Side-chain swaps in a minibinder against a DUF1016 domain-containing protein

The target is a DUF1016 domain-containing protein.

Target sequence: MNELSLQDLPEYQSFLVEAMQQITQSRIKAAYSVNRELIMLYWWLGEHIVTQQNTYGWGKSFVERFSLDLKKHYPDAKFGFSPQNLWYMRQFYLEYKDKPNLQQLVGEIPWSQNLLILSKIKDDNEKLYYLTAAKEQSWSRETLREQINSQAYQRHCLSEKNHNFKNTLPRDLAAQAQQSMKDVYMFDMLGITEPVVEAEIERRMVEKIKDVILELGYGFSFIGNQYRIVTPDSEYFIDLLFYHRKLQALVALELKRSKFKPEYAGKMNFYLNLLDDFVKEPHENPSIGIILCGDHSKFDVEYALRGIDKPVGVAGYQLTRDIPKQLRDALPDADQLEEKIMFELGLNNESQN

Starting binder sequence: SEEEIFEKKIDIIYKLVVEIFEKNGYKLTEDDLEEIYFWTTETLKRYKEMGGGSLDFDYEEVVEDTIDMVLIYFYEKELRR

The predicted pose of the binder on its target:
């Protein structure tokens, strides 16, 4: 017998999985540490650009000269020392220097996400929302852009009326439930470009469940669709059932392609009573319902939820994304210009990612 | 009309930057194209502001700055893989 028999042991496979998870976790922690150091460097550079300009009266050309000198001293750097990026370091310091609550968060997300928030968001409460959300939900740059463009902060401010979690869950759990629920879910991975019945949308969600779980966010684990609950007198079917690891609770998800109707809240409340009485384990937290609608009235949702004693939230969804504007009309004779630009930038056919 | 000229210059620089990345082996998604357009726009806004509202700027410098900002995005995207 040899090392091959070791690979067949369940105990070794469990150790291997745990070891690989620990290696991954440590690499992620190291990446966050490097990110914090990079953000701190950009803060230092921005602060000192401002301080030197104020102290010595150096003009507009200081940033341009500084960029050129940095590129000369770091010729292996392919990016990061442009006048545009140095200018953003300056703006970054100026924006956050008197805002210690925001300063605590900026080091926790990548530079490109910081730049997007700095460029697009003026209100400090809105900045706080996006910095917090991007950190806690591990948003990608693309997700952050989508959330900003779809006005997630504005919907968040209004969506505190789109759920009853404050009145139906303990305080800390209510906050976690609210943070775990999006205002609008993007299901463009389903490939639905024309109207379909609800059953088809559900079927495709199950077919693409890995991508759907990624869109639902951190903590969701799929249990099943058309989940059957048997009672003494009848049987009932829940569209989609999940377990949320952070909330430690079952999450029932009902999809409606139409506008929200108040009767959906009553039906969900009934299902949550069934889950809490017949399905959840005694140690698990109260089951939570999410109703996905194509559209909804804030007024109708708020009033439908006032009488509901189980935790219910209402969210929207989109099956397609907005397409950005594309490049317009003809360029001037660009061939000579392009070759000159490629030469100046050092970009060529052999360039790396 | 100055707004139309500015928008046209954005489109010209945007197309140049896209072509440069494509010629250098990048397979640009729609998200990537949106990033390039965003940084082209932001870079040109800064050049206009720094020049007192003038639309008479060096295309080479704008393209260079825009590429730098887009490369930061691509670098961070690669770190997530």
């Amino acid at each position: 017998m040899n090392e091959l028999s070791l690979q067949d042991l369940p105990e070794y496979q469990s150790f291997l999985v745990e070891a690989m998870q620990q290696i991954t976790q440590s690499r992620i922690k190291a990446a966050y540490s490097v990110n914090r150091e990079l953000i701190m460097l950009y803060w230092w550079l921005g602060e000192h650009i401002v301080t030197q300009q104020n102290t010595y009266g150096w003009g507009k050309s200081f940033v341009e000269r500084f960029s050129l000198d940095l590129k000369k001293h770091y010729p292996d750097a392919k990016f990061g020392f442009s006048p545009q990026n140095l200018w953003y370091m300056r703006q970054f310091y100026l924006e956050y220097k008197d805002k210690p609550n925001l300063q605590q968060l900026v080091g926790e997300i990548p530079w490109s996400q910081n730049l997007l928030i700095l460029s697009k968001i003026k209100d400090d409460n809105e900045k706080l929302y996006y910095l917090t959300a991007a950190k806690e939900q591990s948003w990608s740059r693309e997700t952050l852009r989508e959330q900003i463009n779809s006005q997630a902060y504005q919907r968040h401010c209004l969506s505190e009326k789109n759920h009853n979690f404050k009145n139906t869950l303990p305080r800390d759990l209510a906050a976690q439930a609210q943070q775990s629920m999006k205002d609008v879910y993007m299901f463009d991975m389903l490939g639905i470009t024309e109207p379909v019945v609800e059953a088809e949308i559900e079927r495709r969600m199950v077919e693409k469940i890995k991508d759907v779980i990624l869109e639902l966010g951190y903590g969701f684990s799929f249990i099943g669709n058309q989940y059957r609950i048997v009672t003494p007198d009848s049987e009932y079917f829940i569209d989609l059932l999940f377990y949320h690891r952070k909330l430690q609770a079952l999450v029932a998800l009902e999809l409606k392609r139409s506008k929200f109707k108040p009767e959906y809240a009553g039906k969900m409340n009934f299902y949550l009573n069934l889950l809490d009485d017949f399905v959840k384990e005694p140690h698990e937290n109260p089951s939570i319902g999410i109703i996905l609608c194509g559209d909804h009235s804030k007024f109708d949702v708020e009033y439908a939820l006032r009488g509901i004693d189980k935790p219910v939230g209402v969210a929207g969804y989109q099956l397609t994304r907005d397409i950005p504007k594309q490049l317009r009309d003809a360029l001037p004779d660009a061939d000579q210009l392009e070759e000159k630009i490629m030469f100046e930038l050092g970009l060529n056919n052999e360039s790396q990612n | 009309s100055e707004e139309e000229i500015f928008e046209k210059k954005i489109d010209i620089i945007y197309k140049l930057v896209v072509e440069i990345f494509e010629k250098n082996g990048y397979k640009l998604t729609e998200d990537d194209l949106e990033e390039i357009y965003f940084w082209t726009t932001e870079t040109l806004k800064r050049y206009k502001e720094m020049g007192g509202g003038s639309l008479d700027f060096d295309y080479e410098e704008v393209v260079e700055d825009t590429i730098d900002m887009v490369l930061i995005y691509f670098y961070e995207k690669e770190l997530r893989r």

None of these binders has been made or assayed, so every structure and binding effect is a prediction.

1. Design 1 makes the swaps Tyr26Leu and Asp68Asn in the starting binder. Tyr26, in a loop, has no stable target contact, while Asp68 in helix 3 rests against target Phe79 and hydrogen-bonds to target Gly80 and Ser82. The design ranks far worse than the start, which remains the current lead. No reliable binding mode emerges. Asparagine probably accepts hydrogen bonds from the target backbone less well than aspartate, although the loop swap may also contribute.

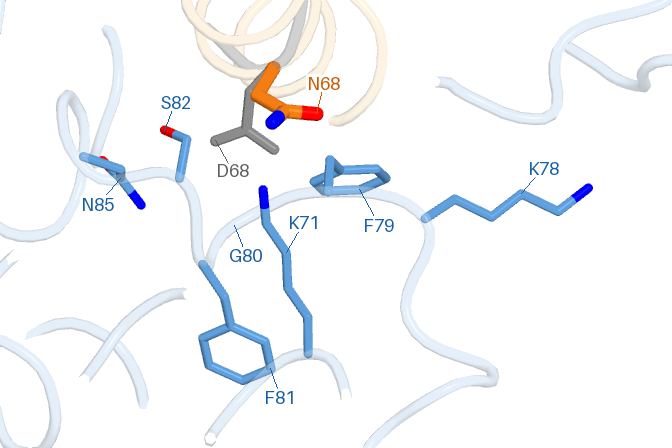
Asp68Asn overlaid on the earlier pose, with the old side chain gray, the new one orange and target residues, including Phe79, Gly80 and Ser82, blue. These views use one predicted model apiece and draw its polar contacts as dashes; the description keeps to bonds found in a majority of the models.

2. Design 2 alters helix 2 with Glu30His, Glu34His, Glu42Thr and Arg46Ser. Glu30 and Glu42 have little or no contact, Glu34 forms a salt bridge with target Arg145, and Arg46 engages target Glu64, Gln84 and Trp87. It scores far below the current lead and cannot be placed with confidence. Losing the long, charged side chains at 34 and 46 is a plausible cause.

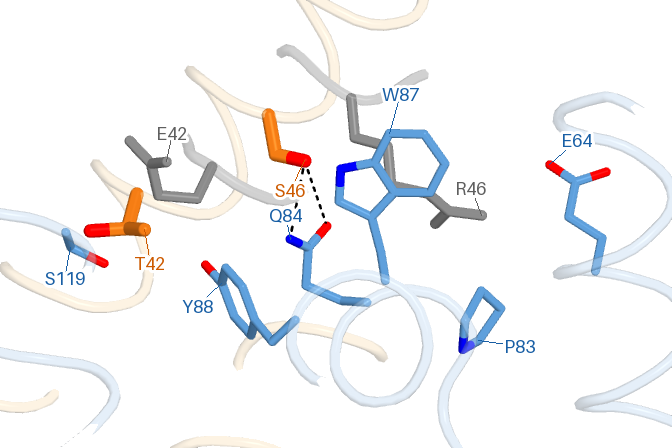
Arg46Ser and Glu42Thr, with target Glu64, Gln84, Trp87 and Tyr88.

3. Design 3 combines Asn24His in helix 1 with Glu35Gln, Phe38Asn and Thr43Tyr in helix 2. Asn24 has no regular partner, Glu35 pairs with target Arg141 and Arg145, Phe38 lies against target Leu116 and Lys120, and Thr43 meets target Gln84. Together the swaps are expected to hurt greatly. The complex is uncertain, perhaps because charge pairing and hydrophobic packing are removed at once.

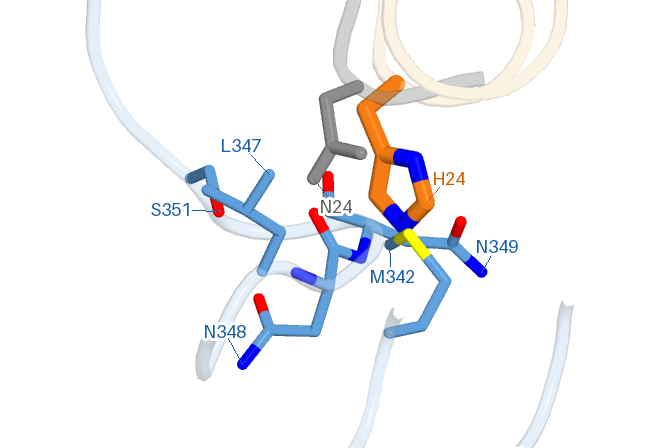
Asn24His overlaid on the earlier pose, with target Met342, Leu347 and Asn348.

4. Design 4 carries Asn24Ile, Phe38Ser, Leu71Gly and Glu78Leu. Phe38 covers target Leu116 and Lys120, Leu71 in helix 3 touches target Phe79, and the other two have no lasting contact. Predicted binding is much weaker. In a shifted pose, Leu78 reaches target Ile323 and Ile24 grazes the target, but Ser38 loses contact and Gly71 scarcely meets Phe79. The new contacts apparently cannot replace two large hydrophobic side chains.

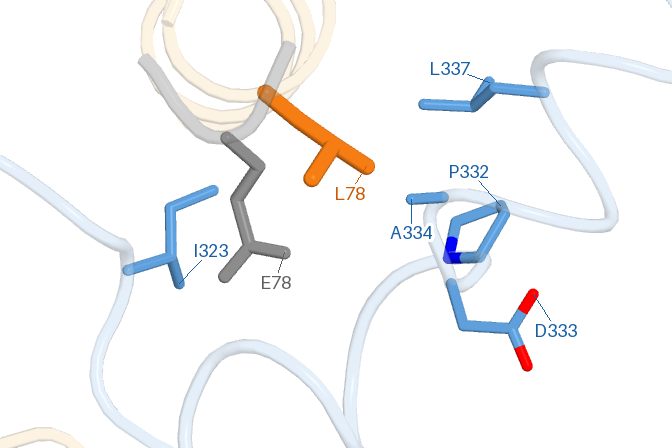
Glu78Leu with target Ile323, Pro332 and Leu337, the old binder overlaid on the new pose.

5. Design 5 pairs Leu16Ile, at a helix 1 position outside the interface, with Glu42Asp, where the glutamate only brushes target Gln84, Tyr88 and Ser119. It ranks worse than the current lead. Asp42 hydrogen-bonds to target Gln84 and Tyr88, but the binder moves, separating Phe38 from target Leu116 and Arg46 from target Glu64. The shorter acid may gain its bonds at the expense of packing elsewhere, though neither swap is tested alone.

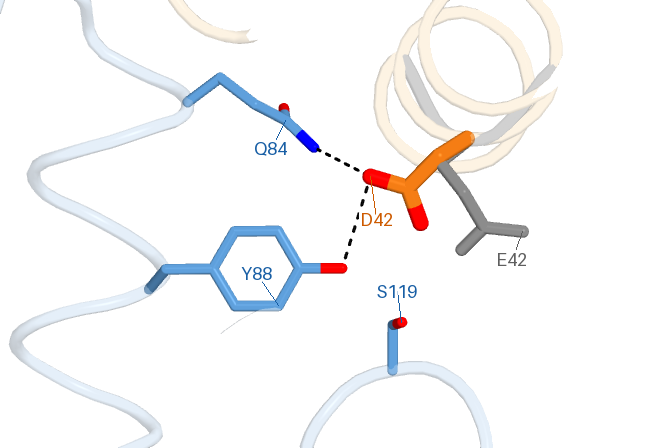
Glu42Asp with target Gln84, Tyr88 and Ser119, the old binder overlaid on the new pose.

6. Design 6 has one swap, Ile72Glu, at a helix 3 residue that sits against target Phe79, Asn85 and Trp111. It is predicted to bind more weakly. Glu72 keeps the Phe79 contact and hydrogen-bonds to Asn85, but no longer meets Trp111, and contacts elsewhere rearrange as the pose shifts. A hydrogen bond probably does not repay the cost of partly burying a charge beside aromatic rings.

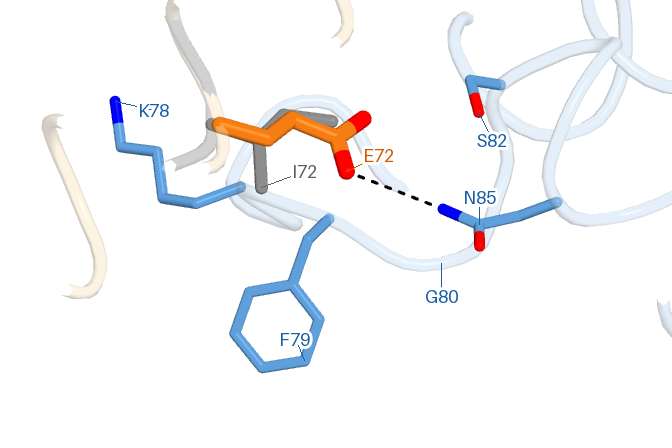
Ile72Glu with target Phe79, Ser82 and Asn85, the old binder overlaid on the new pose.

7. Design 7 introduces Leu71Met, where the leucine leans on target Phe79. It scores about level with the current lead and is not carried forward. Methionine touches the same ring, and the shifted pose brings binder Asp68 against target Gly80 and binder Met69 against target Leu115. The two hydrophobic side chains seem to serve equally well here.

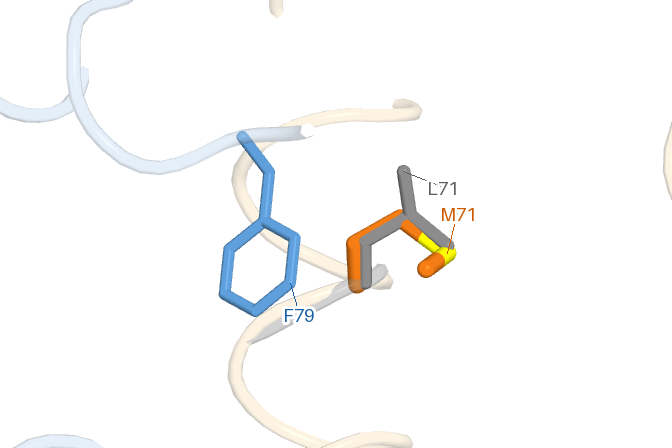
Leu71Met with target Phe79, the old binder overlaid on the new pose.

8. Design 8 joins Tyr26Phe, at the noncontacting loop position, to Met69Leu in helix 3, where methionine lies against target Gln84, Asn85 and Tyr88. The pair is expected to hurt. Although the pose moves, Leu69 keeps the same partners and Phe26 gains none, so the contacts do not explain the result.

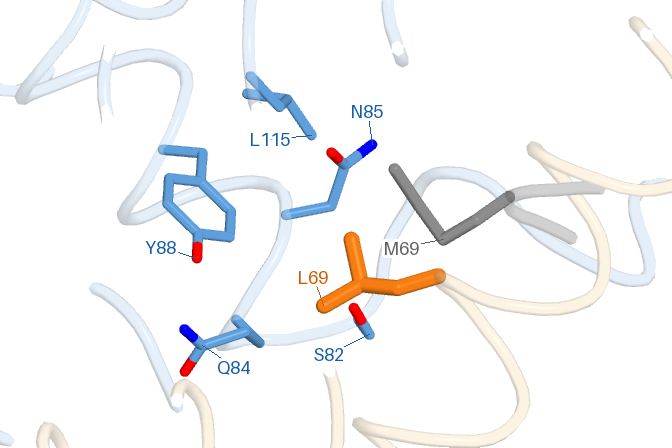
Met69Leu with target Gln84, Asn85 and Tyr88.

9. Design 9 reverses a charge with Glu61Lys, at a helix 3 position with no persistent target contact. It ranks better and becomes the current lead. Lys61 only grazes target Glu64, which loses its salt bridge to binder Arg46 as the pose shifts. The likely benefit is electrostatic, since a positive charge near an acidic target residue can help without close packing.

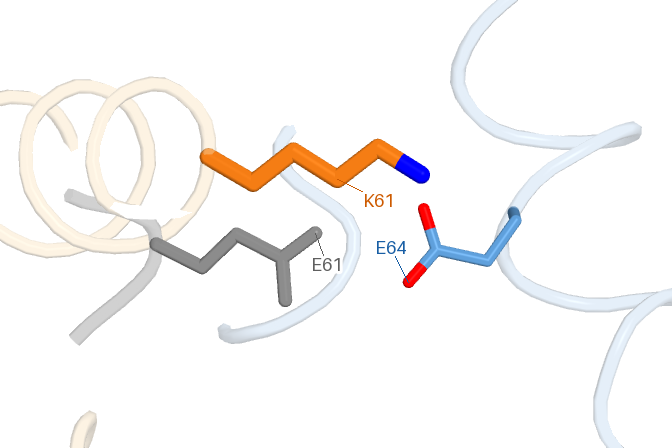
Glu61Lys with target Glu64.

10. Design 10 adds Met50Glu and Tyr75His. Met50 in helix 2 lightly touches target Lys60 and Glu64, and Tyr75 in helix 3 rests on target Phe79. The design scores above the current lead and replaces it. In the adjusted pose, His75 still meets Phe79, while Glu50 skims target Lys60 and Trp87. Attraction to that lysine may contribute, but the contact is marginal and the swaps cannot be separated.

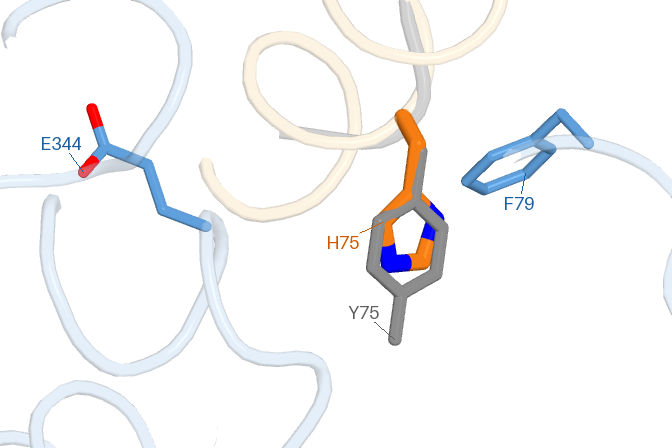
Tyr75His with target Phe79 and Glu344, the old binder overlaid on the new pose.

11. Design 11 makes Phe38Ile, Arg46Thr, Ile72Arg and Glu78Tyr. Phe38 contacts target Leu116 and Lys120, Arg46 target Gln84 and Trp87, and Ile72 target Phe79 and Asn85, while Glu78 has no regular partner. Binding is predicted to be far weaker, and no dependable pose is found. Shortening two interface side chains while placing a charge at position 72 probably disrupts both contacting helices.

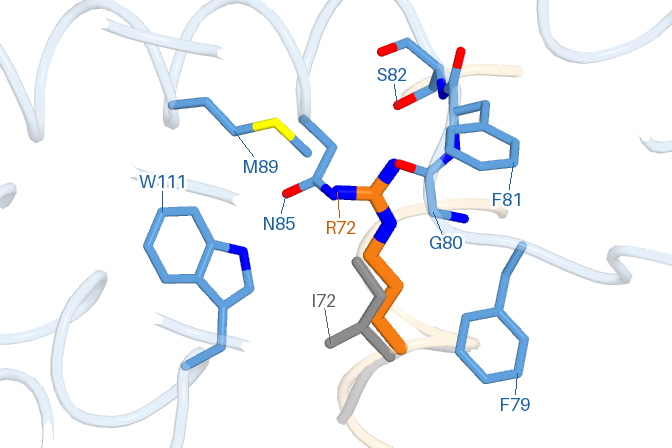
Ile72Arg overlaid on the earlier pose, with target Phe79, Asn85 and Trp111.

12. Design 12 comprises Thr43Val, Asp65Asn, Glu78Lys and Arg81Gln. Thr43 touches target Gln84, and Asp65 in helix 3 touches target Pro83 and Gln84. Glu78 is unengaged, and the terminal Arg81 brushes target Asn353. The ranking is essentially unchanged, so the current lead stays. Val43 and Asn65 both remain against Gln84, and Asn65 hydrogen-bonds to its backbone. Keeping side-chain size and shape may suffice at these two positions.

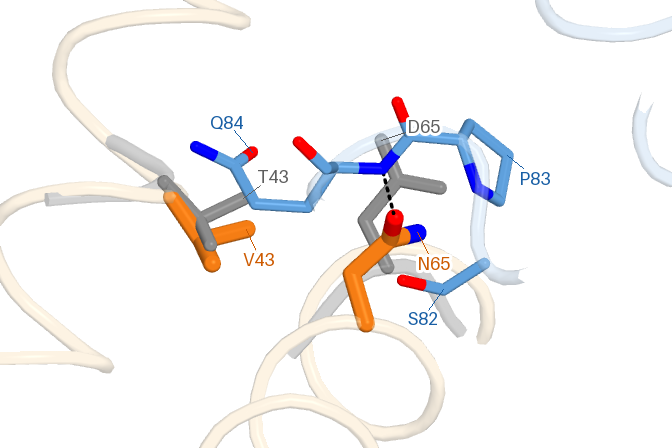
Asp65Asn and Thr43Val, with target Ser82, Pro83 and Gln84.

13. Design 13 brings together Glu42Ile, Lys61Ile, Glu78Asp and Arg80Lys. Glu78 has no stable contact, and the others make only glancing ones, including Glu42 with target Tyr88, Lys61 with target Glu64, and Arg80, at the end of helix 3, with target Ser140. It ranks far worse. Ile42 settles against Tyr88, Ile61 loses contact and Lys80 stays peripheral, while binder Glu34 and Glu35 lose packing against target Arg145 and Arg141, respectively. Giving up Lys61 may matter, but these modest changes do not readily explain so large a drop.

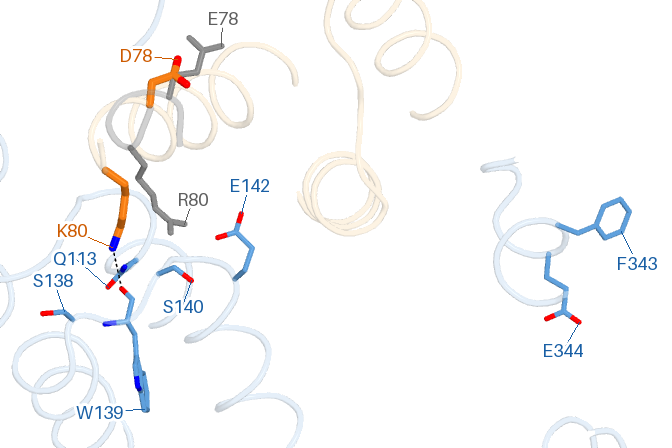
Arg80Lys and Glu78Asp, with target Gln113, Trp139, Ser140 and Glu142.

14. Design 14 consists of Glu34Asp and Leu71Ile. Glu34 lies along target Arg145 in a salt bridge, and Leu71 contacts target Phe79. The design scores far below the current lead, with no trustworthy placement on the target. Aspartate may be too short to reach the arginine, or the beta-branched isoleucine may fit helix 3 less well than leucine or methionine.

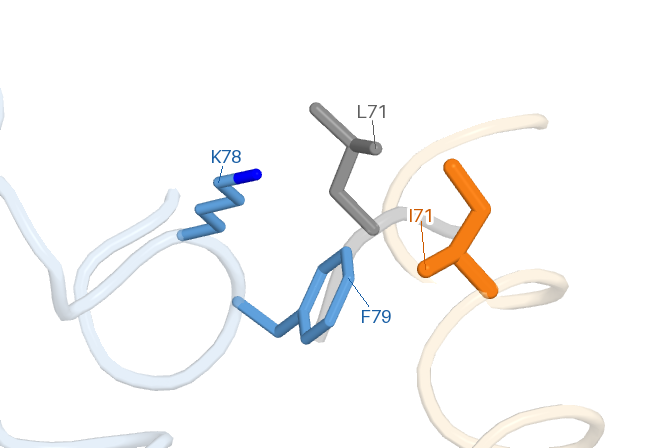
Leu71Ile with target Lys78 and Phe79.

15. Design 15 contains Glu35Arg and Arg80Met. Glu35 forms salt bridges with target Arg141 and Arg145, whereas Arg80 only skirts target Ser140, Glu142, Phe343 and Glu344. These swaps are expected to hurt severely, and the binding mode is unresolved. The likeliest reason is repulsion between the new Arg35 and the target arginines, though a cost from losing Arg80 cannot be excluded.

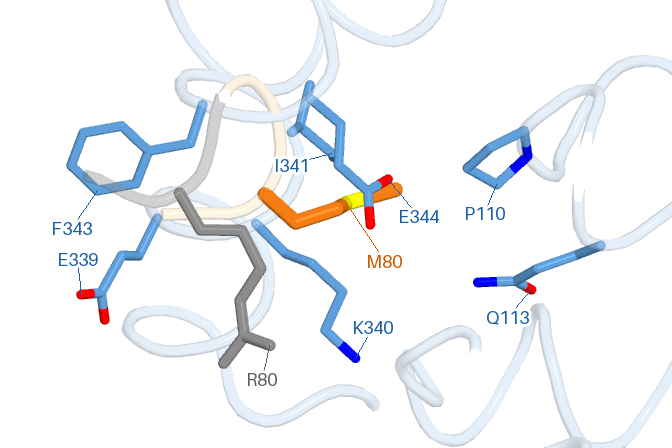
Arg80Met overlaid on the earlier pose, with target Pro110, Gln113, Phe343 and Glu344.

16. Design 16 applies Glu34Arg, Phe38Leu, Asp65Glu and Asp68Gly. Glu34 pairs with target Arg145, Phe38 covers target Leu116 and Lys120, Asp65 meets target Pro83 and Gln84, and Asp68 hydrogen-bonds to target Gly80 and Ser82. It is predicted to bind much more weakly and yields no credible complex. Charge reversal at 34 and loss of the side chain at 68 are both plausible causes, but no swap is isolated.

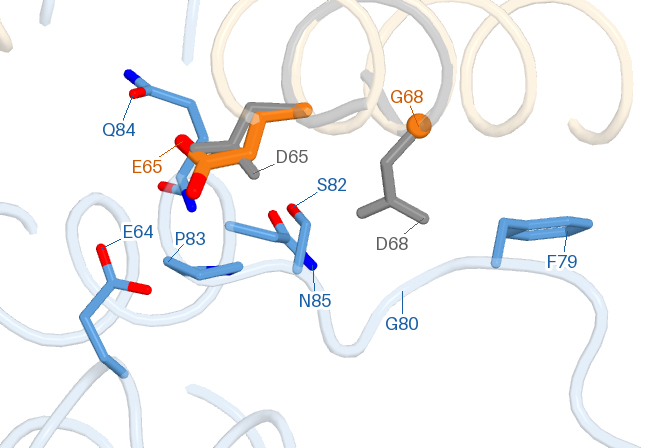
Asp68Gly and Asp65Glu overlaid on the earlier pose, with target Gly80, Ser82, Pro83 and Gln84.

17. Design 17 makes Asp31Asn, Trp39Phe, Glu78Ala and Arg81Gln. In helix 2, Asp31 pairs with target Arg145 but sits close to the like-charged target Glu142, and Trp39 lies against target Tyr88 and Leu115. Glu78 and Arg81 make little or no contact. The design ranks better and becomes the current lead. Asn31 hydrogen-bonds to target Glu142 and Arg145, and Phe39 meets target Tyr88 and Arg141. As the pose shifts, binder Phe38 and Glu42 engage target Ser119, while binder Tyr73 loses its hydrogen bond to target Glu142. Relief of charge repulsion may explain the gain, although the smaller ring or the other swaps could share in it.

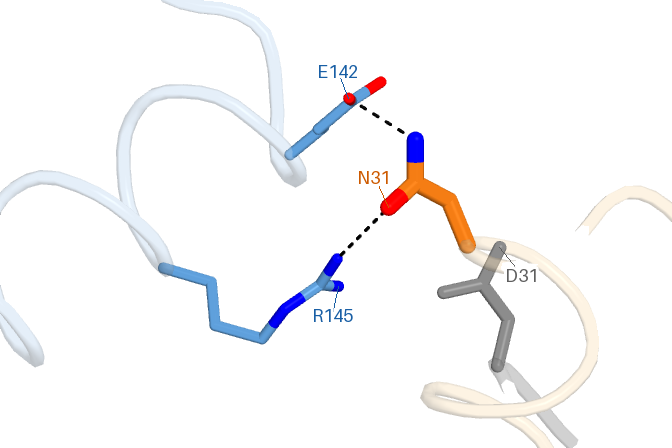
Asp31Asn with target Glu142 and Arg145.

Design 17 is the best overall, ranking far better than the start with a confidently predicted interface. It carries Asp31Asn, Trp39Phe, Met50Glu, Glu61Lys, Tyr75His, Glu78Ala and Arg81Gln.

Final binder sequence: SEEEIFEKKIDIIYKLVVEIFEKNGYKLTENDLEEIYFFTTETLKRYKEEGGGSLDFDYEKVVEDTIDMVLIYFHEKALRQ

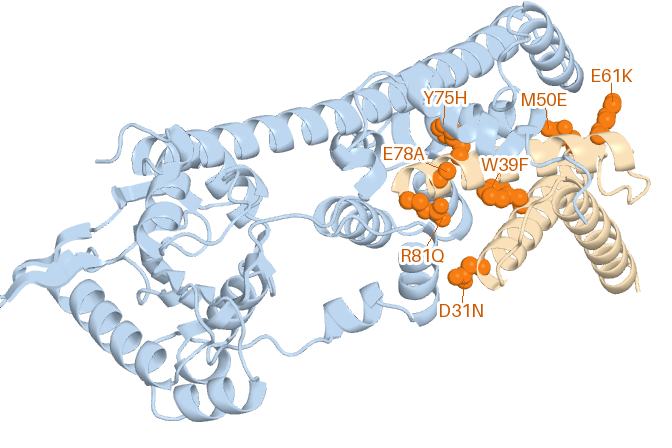
The final complex, with the target pale blue, the binder pale orange and side chains that differ from the start as orange spheres.

The predictions favor a binder that engages this target through helices 2 and 3. On helix 2, they favor glutamates at 34 and 35 facing the basic patch of target Arg141 and Arg145, with a neutral amide at 31 beside target Glu142. They also favor phenylalanine at 38 against target Leu116 and Lys120, an aromatic ring at 39 against target Tyr88, glutamate at 42 reaching target Tyr88 and Ser119, and arginine at 46 along target Gln84 and Trp87.

On helix 3, the favored pattern has lysine at 61 near target Glu64, aspartate at 68 bonding to target Gly80 and Ser82, methionine at 69 against target Tyr88, and hydrophobic side chains at 71 and 72 around target Phe79. Binder Glu76 hydrogen-bonds to target Trp111 and Ser112 but is never varied, and binder Arg80 reaches the backbone of target Ser138 and Trp139.

The predictions disfavor a charge at 72, positive residues at 34 or 35, and smaller side chains at 34, 38, 42 or 46. Even conservative swaps such as Asp68Asn and Met69Leu appear in designs that rank worse. Only Glu61Lys, Leu71Met and Ile72Glu are assessed alone, so the other preferences are inferred from combined swaps and modelled contacts.